# Antibody replacements against a bacterial-like globin

The target is a bacterial-like globin family protein from Methyloversatilis: MTSGATRPPSMFQQIGGEAPLRRLVNAFYDIVETHPDGAPVHALHQHGFGVAHLREAQFEFLCGFLGGPRYYAERMGHANLRQMHAHVAISQEEIVSWLRCMVHAIEATDIPMDVAPKLMQHLTRAAEALKNRP

The starting antibody Fv, numbered sequentially along each chain, is: VH: QVQLVESGGGVVQPGRSLRLSCAASGFLFEWYDMHWVRQTTGKGLEWVAIIRSDGSNKYYADSVKGRLTISRDNSKNTLYLQMNSLRVEDTALYYCARASLDGYPGGPALSIWGQGTMVTVSS VL: DIQMTQSPSTLSASVGDRVTITCRASQSISSYLAWYQQKPGKAPNLLIYKASNLQSGVPSRFSGSGSGTEFTLTISSLQPDDFATYYCQQYNSGFTFGQGTRVEIK

A model of the two together, with the target as the first chain:
Amino acid sequence: MTSGATRPPSMFQQIGGEAPLRRLVNAFYDIVETHPDGAPVHALHQHGFGVAHLREAQFEFLCGFLGGPRYYAERMGHANLRQMHAHVAISQEEIVSWLRCMVHAIEATDIPMDVAPKLMQHLTRAAEALKNRP
Amino acid sequence: QVQLVESGGGVVQPGRSLRLSCAASGFLFEWYDMHWVRQTTGKGLEWVAIIRSDGSNKYYADSVKGRLTISRDNSKNTLYLQMNSLRVEDTALYYCARASLDGYPGGPALSIWGQGTMVTVSS
Amino acid sequence: DIQMTQSPSTLSASVGDRVTITCRASQSISSYLAWYQQKPGKAPNLLIYKASNLQSGVPSRFSGSGSGTEFTLTISSLQPDDFATYYCQQYNSGFTFGQGTRVEIK
Repeated sequence: MTSGATRPPSMFQQIGGEAPLRRLVNAFYDIVETHPDGAPVHALHQHGFGVAHLREAQFEFLCGFLGGPRYYAERMGHANLRQMHAHVAISQEEIVSWLRCMVHAIEATDIPMDVAPKLMQHLTRAAEALKNRP
Repeated sequence: QVQLVESGGGVVQPGRSLRLSCAASGFLFEWYDMHWVRQTTGKGLEWVAIIRSDGSNKYYADSVKGRLTISRDNSKNTLYLQMNSLRVEDTALYYCARASLDGYPGGPALSIWGQGTMVTVSS
Repeated sequence: DIQMTQSPSTLSASVGDRVTITCRASQSISSYLAWYQQKPGKAPNLLIYKASNLQSGVPSRFSGSGSGTEFTLTISSLQPDDFATYYCQQYNSGFTFGQGTRVEIK
């Protein structure tokens, strides 16, 4: 009776779940450290936790954000992105840097190209929500 | 695999029109500014036009203003060059090229190039 | 428009030579200059962007320097694969290529 009323696949399912997402997050942070587009974001990271710590936290958050397991929210008791970044000055420069590095990371990994534009739309909304300076 | 493939070149008489296409694959096309560049044996490389990633702004070399029009269809991952009122001086190998994401204004260097499509304008 | 003048137009060199190509802009372009290599029958390849940054995959024997109006491309020890034509391009205001420098075997 319910076979024809399935939910549309989540973005998490469309990119292939945890393993592709973990590869994406790792590629992203590698690019932040090495690519000129990453310099503003890299500067922010050097005032906080090490890169490995950031990789796991970002992976956990993105799992839930894209419709997968809510690892970050279960561990932290919330997933309020703005609250998590309240102590860090984030301007348009850092947002653009973050998004450009994510474009490079998507292109460097096995995210399907027919899914990648929609993934970028979701990630753009998340990044723009972090802006707390002009 | 990142790829740009130009098509639509050919032999035409002066005053006629031609439309070039550039099919892009293997990257997020809508994030990149795109260019047309042409090359002749006598003049080397000559920049022709740029279109911004969202199609909002277009800029042209003085030698082609009013005659050539750059456009893009991000849903088809395709760049176009509409060429009107063609002159013998427009005879060249036409490349499409992708700018990298860094650098404004005017975009950064051209990191990816197609193979080119030949346009010959002769009577 | 900004004019870009390369020198020399042709350069003869042997494998192992240090090669220097100069590009001069008619007005300041800050550091918004790229260098391209082109072999016969092929599209240009980007070597250097923003005057001195090496494109990914380009051998470290290539380097670029300069700002304002004077720029150089240097090949520290010329290899057989480096015999080609080299173009500079400004992208500070509009987009202008130099006329090219052909590097030939001596």

All structures and binding outcomes here are computer predictions, not measurements.

## Heavy L28F

Heavy L28, in CDR-H1, packs against target V103, I106, A116, P117 and M120, and its backbone hydrogen-bonds to target E107. True or false: phenylalanine here would impair predicted recognition.

Prediction: True, and severely. The candidate has no reliable pose. A rigid ring is probably too bulky for this hydrophobic patch.

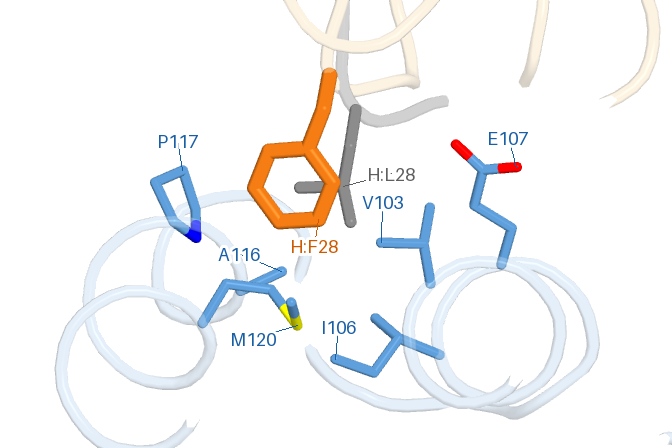
Heavy L28F is shown near target V103, I106, A116, P117 and M120, with the old side chain gray, the new one orange and target residues blue. These views use one predicted model apiece and draw its polar contacts as dashes; only those that persist from model to model count as bonds in the text.

## Heavy G26W

Heavy G26, in CDR-H1, only grazes target M113. Would tryptophan help or hurt the modelled interaction?

Prediction: Hurt, badly. No dependable pose emerges. The loop may need glycine's small size or backbone freedom.

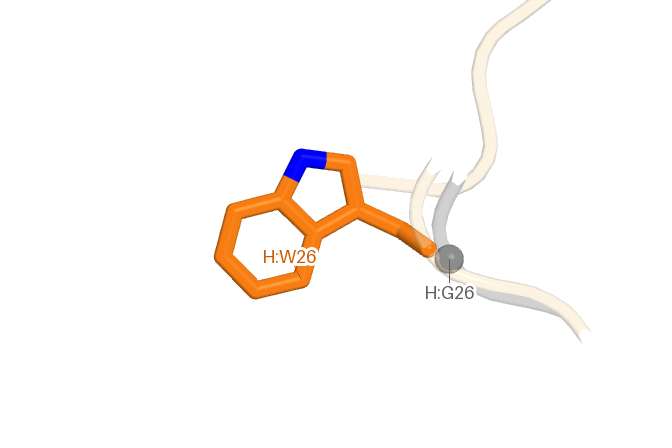
Heavy G26W is laid onto the parent's pose, with no target residue close enough to draw.

## Heavy F27L

Heavy F27, in CDR-H1, lightly brushes target E107 and M113. Does leucine improve modelled complementarity?

Prediction: No, binding worsens greatly. The pose becomes uncertain. Such faint contacts hardly explain the loss, but the ring may brace the loop that presents heavy L28.

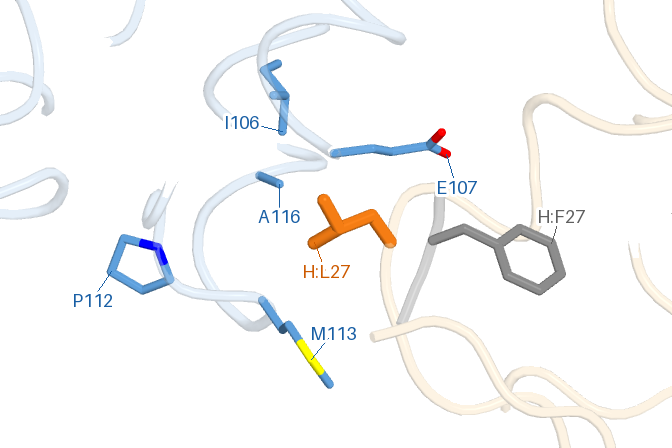
Heavy F27L is shown near target I106, E107, M113 and A116.

## Heavy L28M

Methionine replaces heavy L28 on the patch around target V103, I106 and M120. Does this candidate have better predicted affinity than the parent?

Prediction: No, much poorer affinity. It finds no convincing pose. Methionine is also hydrophobic, which suggests that leucine's compact, branched shape matters.

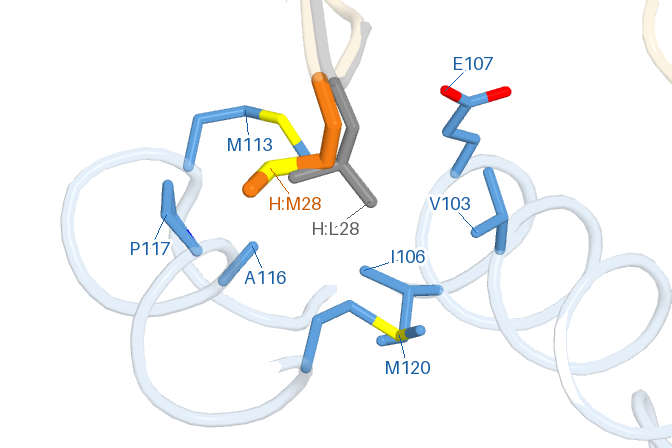
Heavy L28M is laid onto the parent's pose near target V103, I106, P117 and M120.

## Heavy A99G and light N53L

Neither heavy A99, in CDR-H3, nor light N53, in CDR-L2, contacts the target steadily. True or false: glycine and leucine, respectively, would impair predicted recognition.

Prediction: False; recognition improves, and this candidate becomes the parent. Light L53 packs against target P36. Heavy G99 makes no lasting contact, but target R100 gains a backbone hydrogen bond from heavy G103 and packing from heavy Y104. Glycine may let CDR-H3 settle closer, although neither replacement can be credited separately.

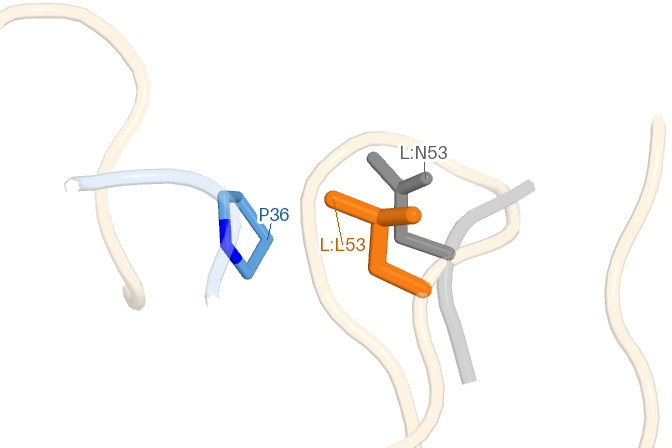
Light N53L is shown beside target P36.

## Heavy Y32I and L101F

Heavy Y32, in CDR-H1, packs against target V103 and E107 and hydrogen-bonds to the latter. Heavy L101, in CDR-H3, rests on target R100, V103 and H104, with a backbone hydrogen bond to that arginine. Would isoleucine at 32 and phenylalanine at 101 help or hurt the modelled interaction?

Prediction: Hurt, severely. No trustworthy pose remains. Isoleucine cannot supply tyrosine's hydrogen bond, and phenylalanine may crowd the target helix. Either or both could be responsible.

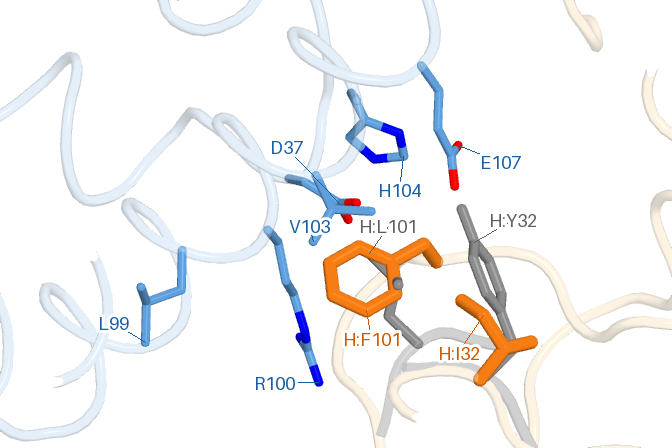
Heavy Y32I and L101F are laid onto the parent's pose near target R100, V103, H104 and E107.

## Heavy Y32R

Arginine replaces heavy Y32, which lies against target V103 and hydrogen-bonds to target E107. Does modelled complementarity improve?

Prediction: Yes, binding improves, and the replacement is kept. Heavy R32 forms a salt bridge with target E107, against which heavy F27 now packs. The charge pairing apparently outweighs losing tyrosine's packing and the backbone hydrogen bonds from heavy D102 and G103 to target R100.

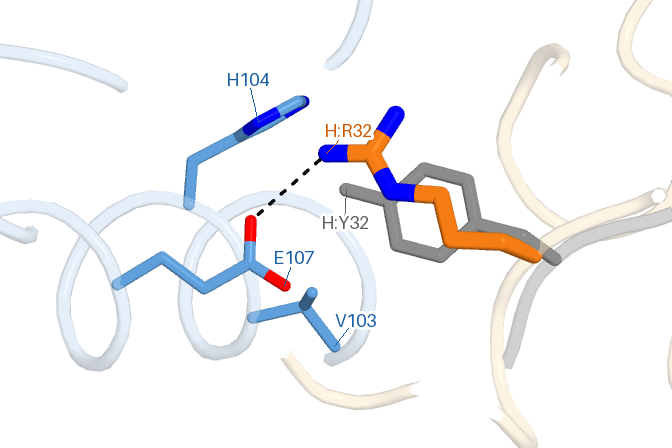
Heavy Y32R is shown near target V103, H104 and E107.

## Heavy L28F and Y104L

Heavy L28 occupies the patch around target V103 and M120, while heavy Y104, in CDR-H3, packs against target R100. Do phenylalanine at 28 and leucine at 104 give better predicted affinity than the parent has?

Prediction: No, far poorer affinity. The pose is unreliable. Heavy L28F was damaging alone and is the likely cause, so little can be concluded about heavy L104.

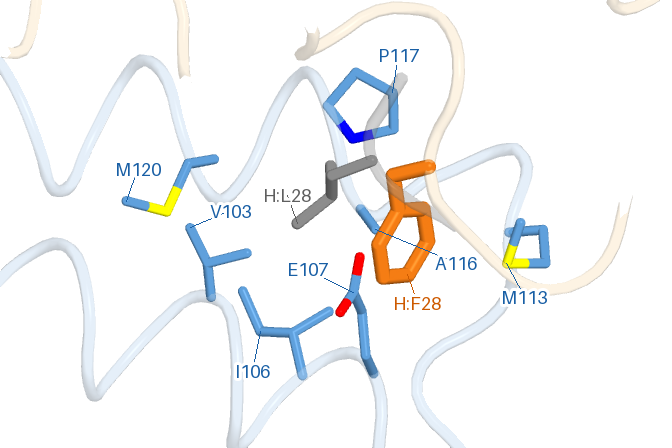
Heavy L28F is shown near target V103, I106, P117 and M120.

## Heavy Y104T

Threonine replaces heavy Y104, whose partner is target R100. True or false: this would impair predicted recognition.

Prediction: False; recognition stays about steady, and the parent is retained. Heavy T104 both packs against and hydrogen-bonds to target R100, and heavy D102 regains its backbone hydrogen bond there. The ring seems dispensable, and the extra bonds bring no net gain.

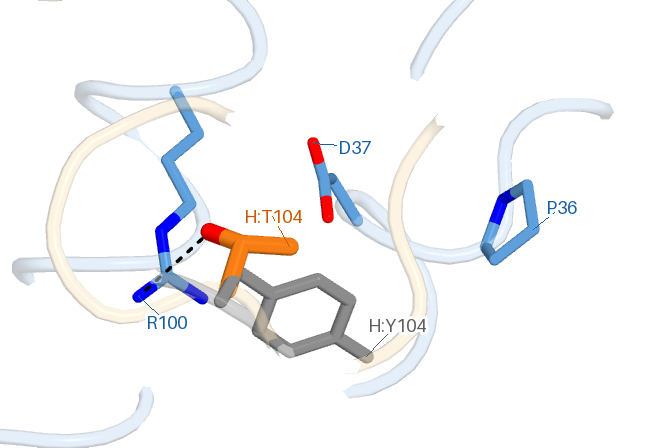
Heavy Y104T is shown near target P36, D37 and R100.

## Heavy E30N and Y104P

Heavy E30, in CDR-H1, just reaches target P117, and heavy Y104 leans on target R100. Would asparagine at 30 and proline at 104 help or hurt the modelled interaction?

Prediction: Help, and both replacements carry forward. Heavy N30 still only grazes target P117, and heavy P104 scarcely meets target R100, so contacts do not explain the gain. Proline may stiffen CDR-H3, or removing a negative charge may help; their effects are not separated.

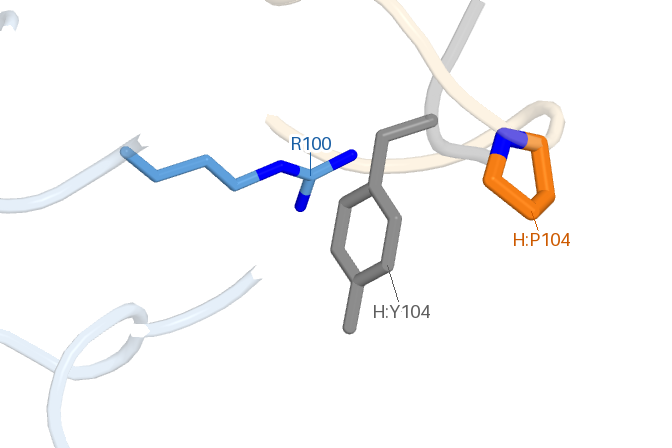
Heavy Y104P is shown beside target R100, with the old binder laid onto the new pose.

## Heavy L28M and P104M

Heavy L28 sits among target V103, I106, A116, P117 and M120, while heavy P104 brushes target R100. Does methionine at both positions improve modelled complementarity?

Prediction: No, binding worsens sharply. Heavy M28 keeps the backbone hydrogen bond to target E107 and packs against that residue, but loses target I106 and P117. Heavy M104 packs against target D37 and R100. Given methionine's earlier result at 28, poor fit there is the likelier cause, though losing proline could contribute.

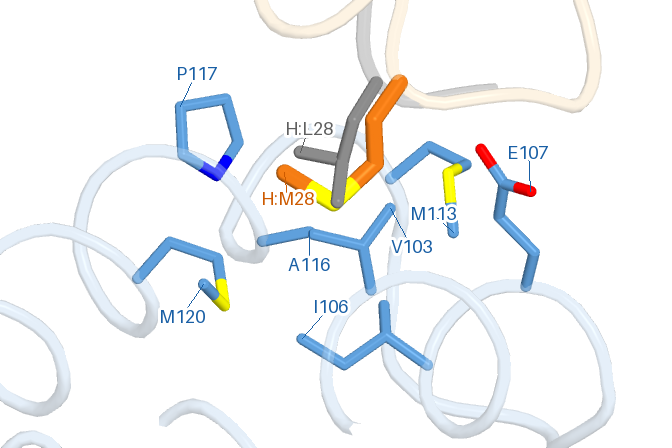
Heavy L28M is shown near target V103, I106, E107, P117 and M120.

## Heavy G26I and L28F

Heavy G26 skims target M113, and heavy L28 covers the hydrophobic patch while its backbone bonds to target E107. Do isoleucine at 26 and phenylalanine at 28 give better predicted affinity than the parent has?

Prediction: No, much poorer affinity. Heavy I26 still only skims target M113. Heavy F28 loses both target P117 and the backbone hydrogen bond, while heavy F27 gains packing against target I106, M113 and A116. The loop seems to shift into a less favorable position, and either replacement could contribute.

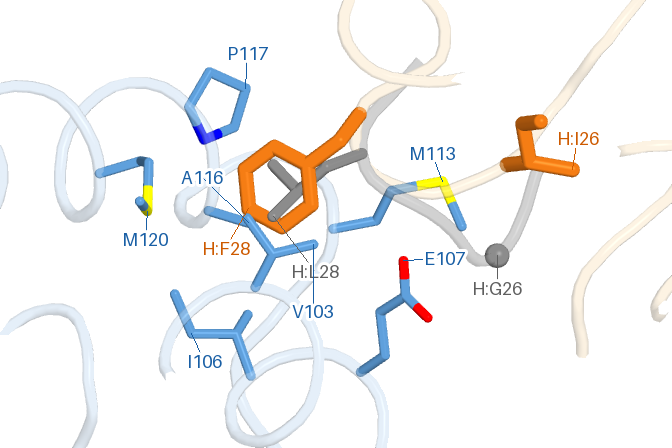
Heavy G26I and L28F are shown near target V103, I106, E107, M113 and P117.

## Light L53N

Light L53, which packs against target P36, returns to asparagine. True or false: this would impair predicted recognition.

Prediction: False; recognition is about unchanged, and the parent keeps leucine. Light N53 makes only glancing contact with target P36, so this packing appears to add little. That hints that heavy A99G drove the earlier joint gain, although the surrounding design has since changed.

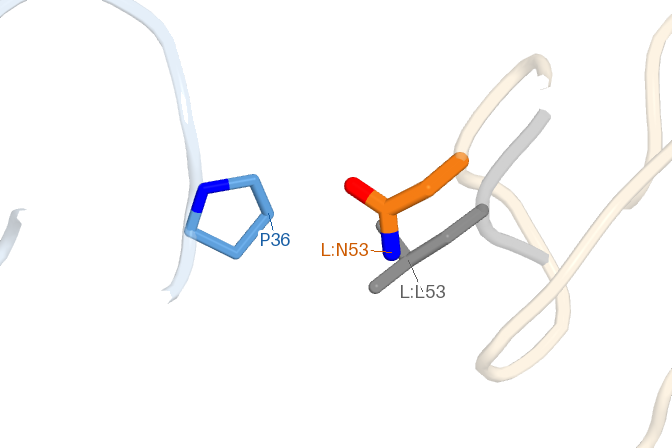
Light L53N is shown beside target P36.

## Heavy S100V

Heavy S100, in CDR-H3, has no steady contact with the target. Would valine help or hurt the modelled interaction?

Prediction: Help, and this candidate becomes the parent. Heavy V100 makes no steady contact either, but heavy L101 gains a backbone hydrogen bond to target R100. Heavy D102 now packs against that arginine, though it also nears the like-charged target D37. Valine's branched side chain may steady the loop and position these neighbors.

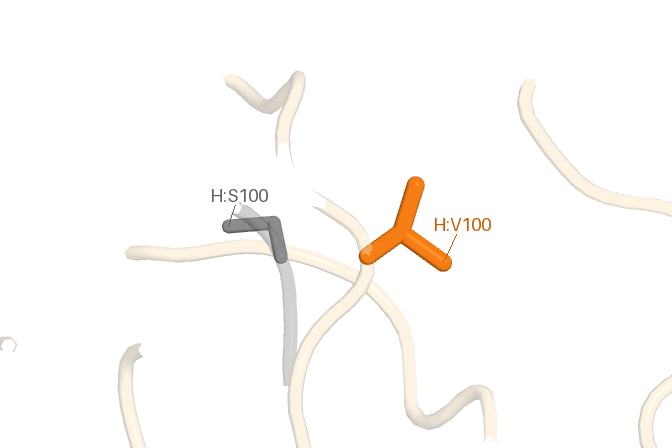
Heavy S100V is shown, with no target residue close enough to draw.

## The final design

The best design carries heavy E30N, Y32R, A99G, S100V and Y104P, plus light N53L. It is predicted to bind far better than the starting antibody, with a confidently modelled interface.

Its sequence is: VH: QVQLVESGGGVVQPGRSLRLSCAASGFLFNWRDMHWVRQTTGKGLEWVAIIRSDGSNKYYADSVKGRLTISRDNSKNTLYLQMNSLRVEDTALYYCARGVLDGPPGGPALSIWGQGTMVTVSS VL: DIQMTQSPSTLSASVGDRVTITCRASQSISSYLAWYQQKPGKAPNLLIYKASLLQSGVPSRFSGSGSGTEFTLTISSLQPDDFATYYCQQYNSGFTFGQGTRVEIK

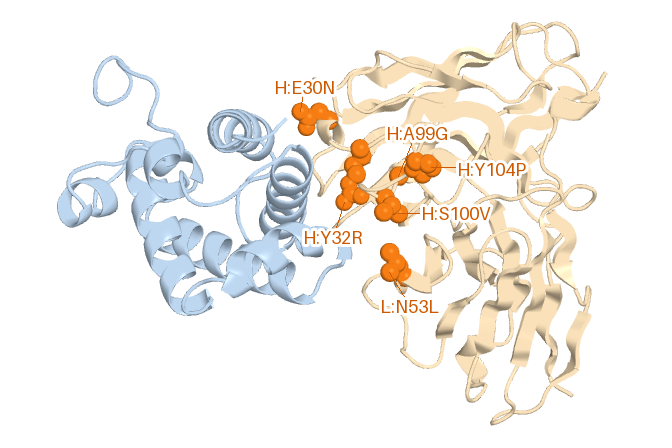
The final complex shows the target in pale blue, the binder in pale orange and side chains that differ from the start as orange spheres.

## What this target wants

The predictions favor leucine at heavy 28, fitted against target V103, I106, A116, P117 and M120, with its backbone bonded to target E107. Heavy W31, which is never varied, extends this hydrophobic contact across target L99, V103 and M120. A positive side chain suits heavy 32, where arginine pairs with target E107.

In CDR-H3, the favored arrangement places heavy L101 against target R100, V103 and H104, and heavy D102 in a salt bridge with target R100. Valine at heavy 100, and possibly glycine at 99 and proline at 104, seem to help through loop shape. Heavy 104 needs no aromatic ring, and light 53 accepts leucine or asparagine.

The predictions argue against phenylalanine or methionine at heavy 28, bulky replacements for heavy G26, leucine in place of heavy F27, and heavy Y32I combined with L101F. Even residues that hardly meet the target can matter, probably because they hold the contacting side chains in place.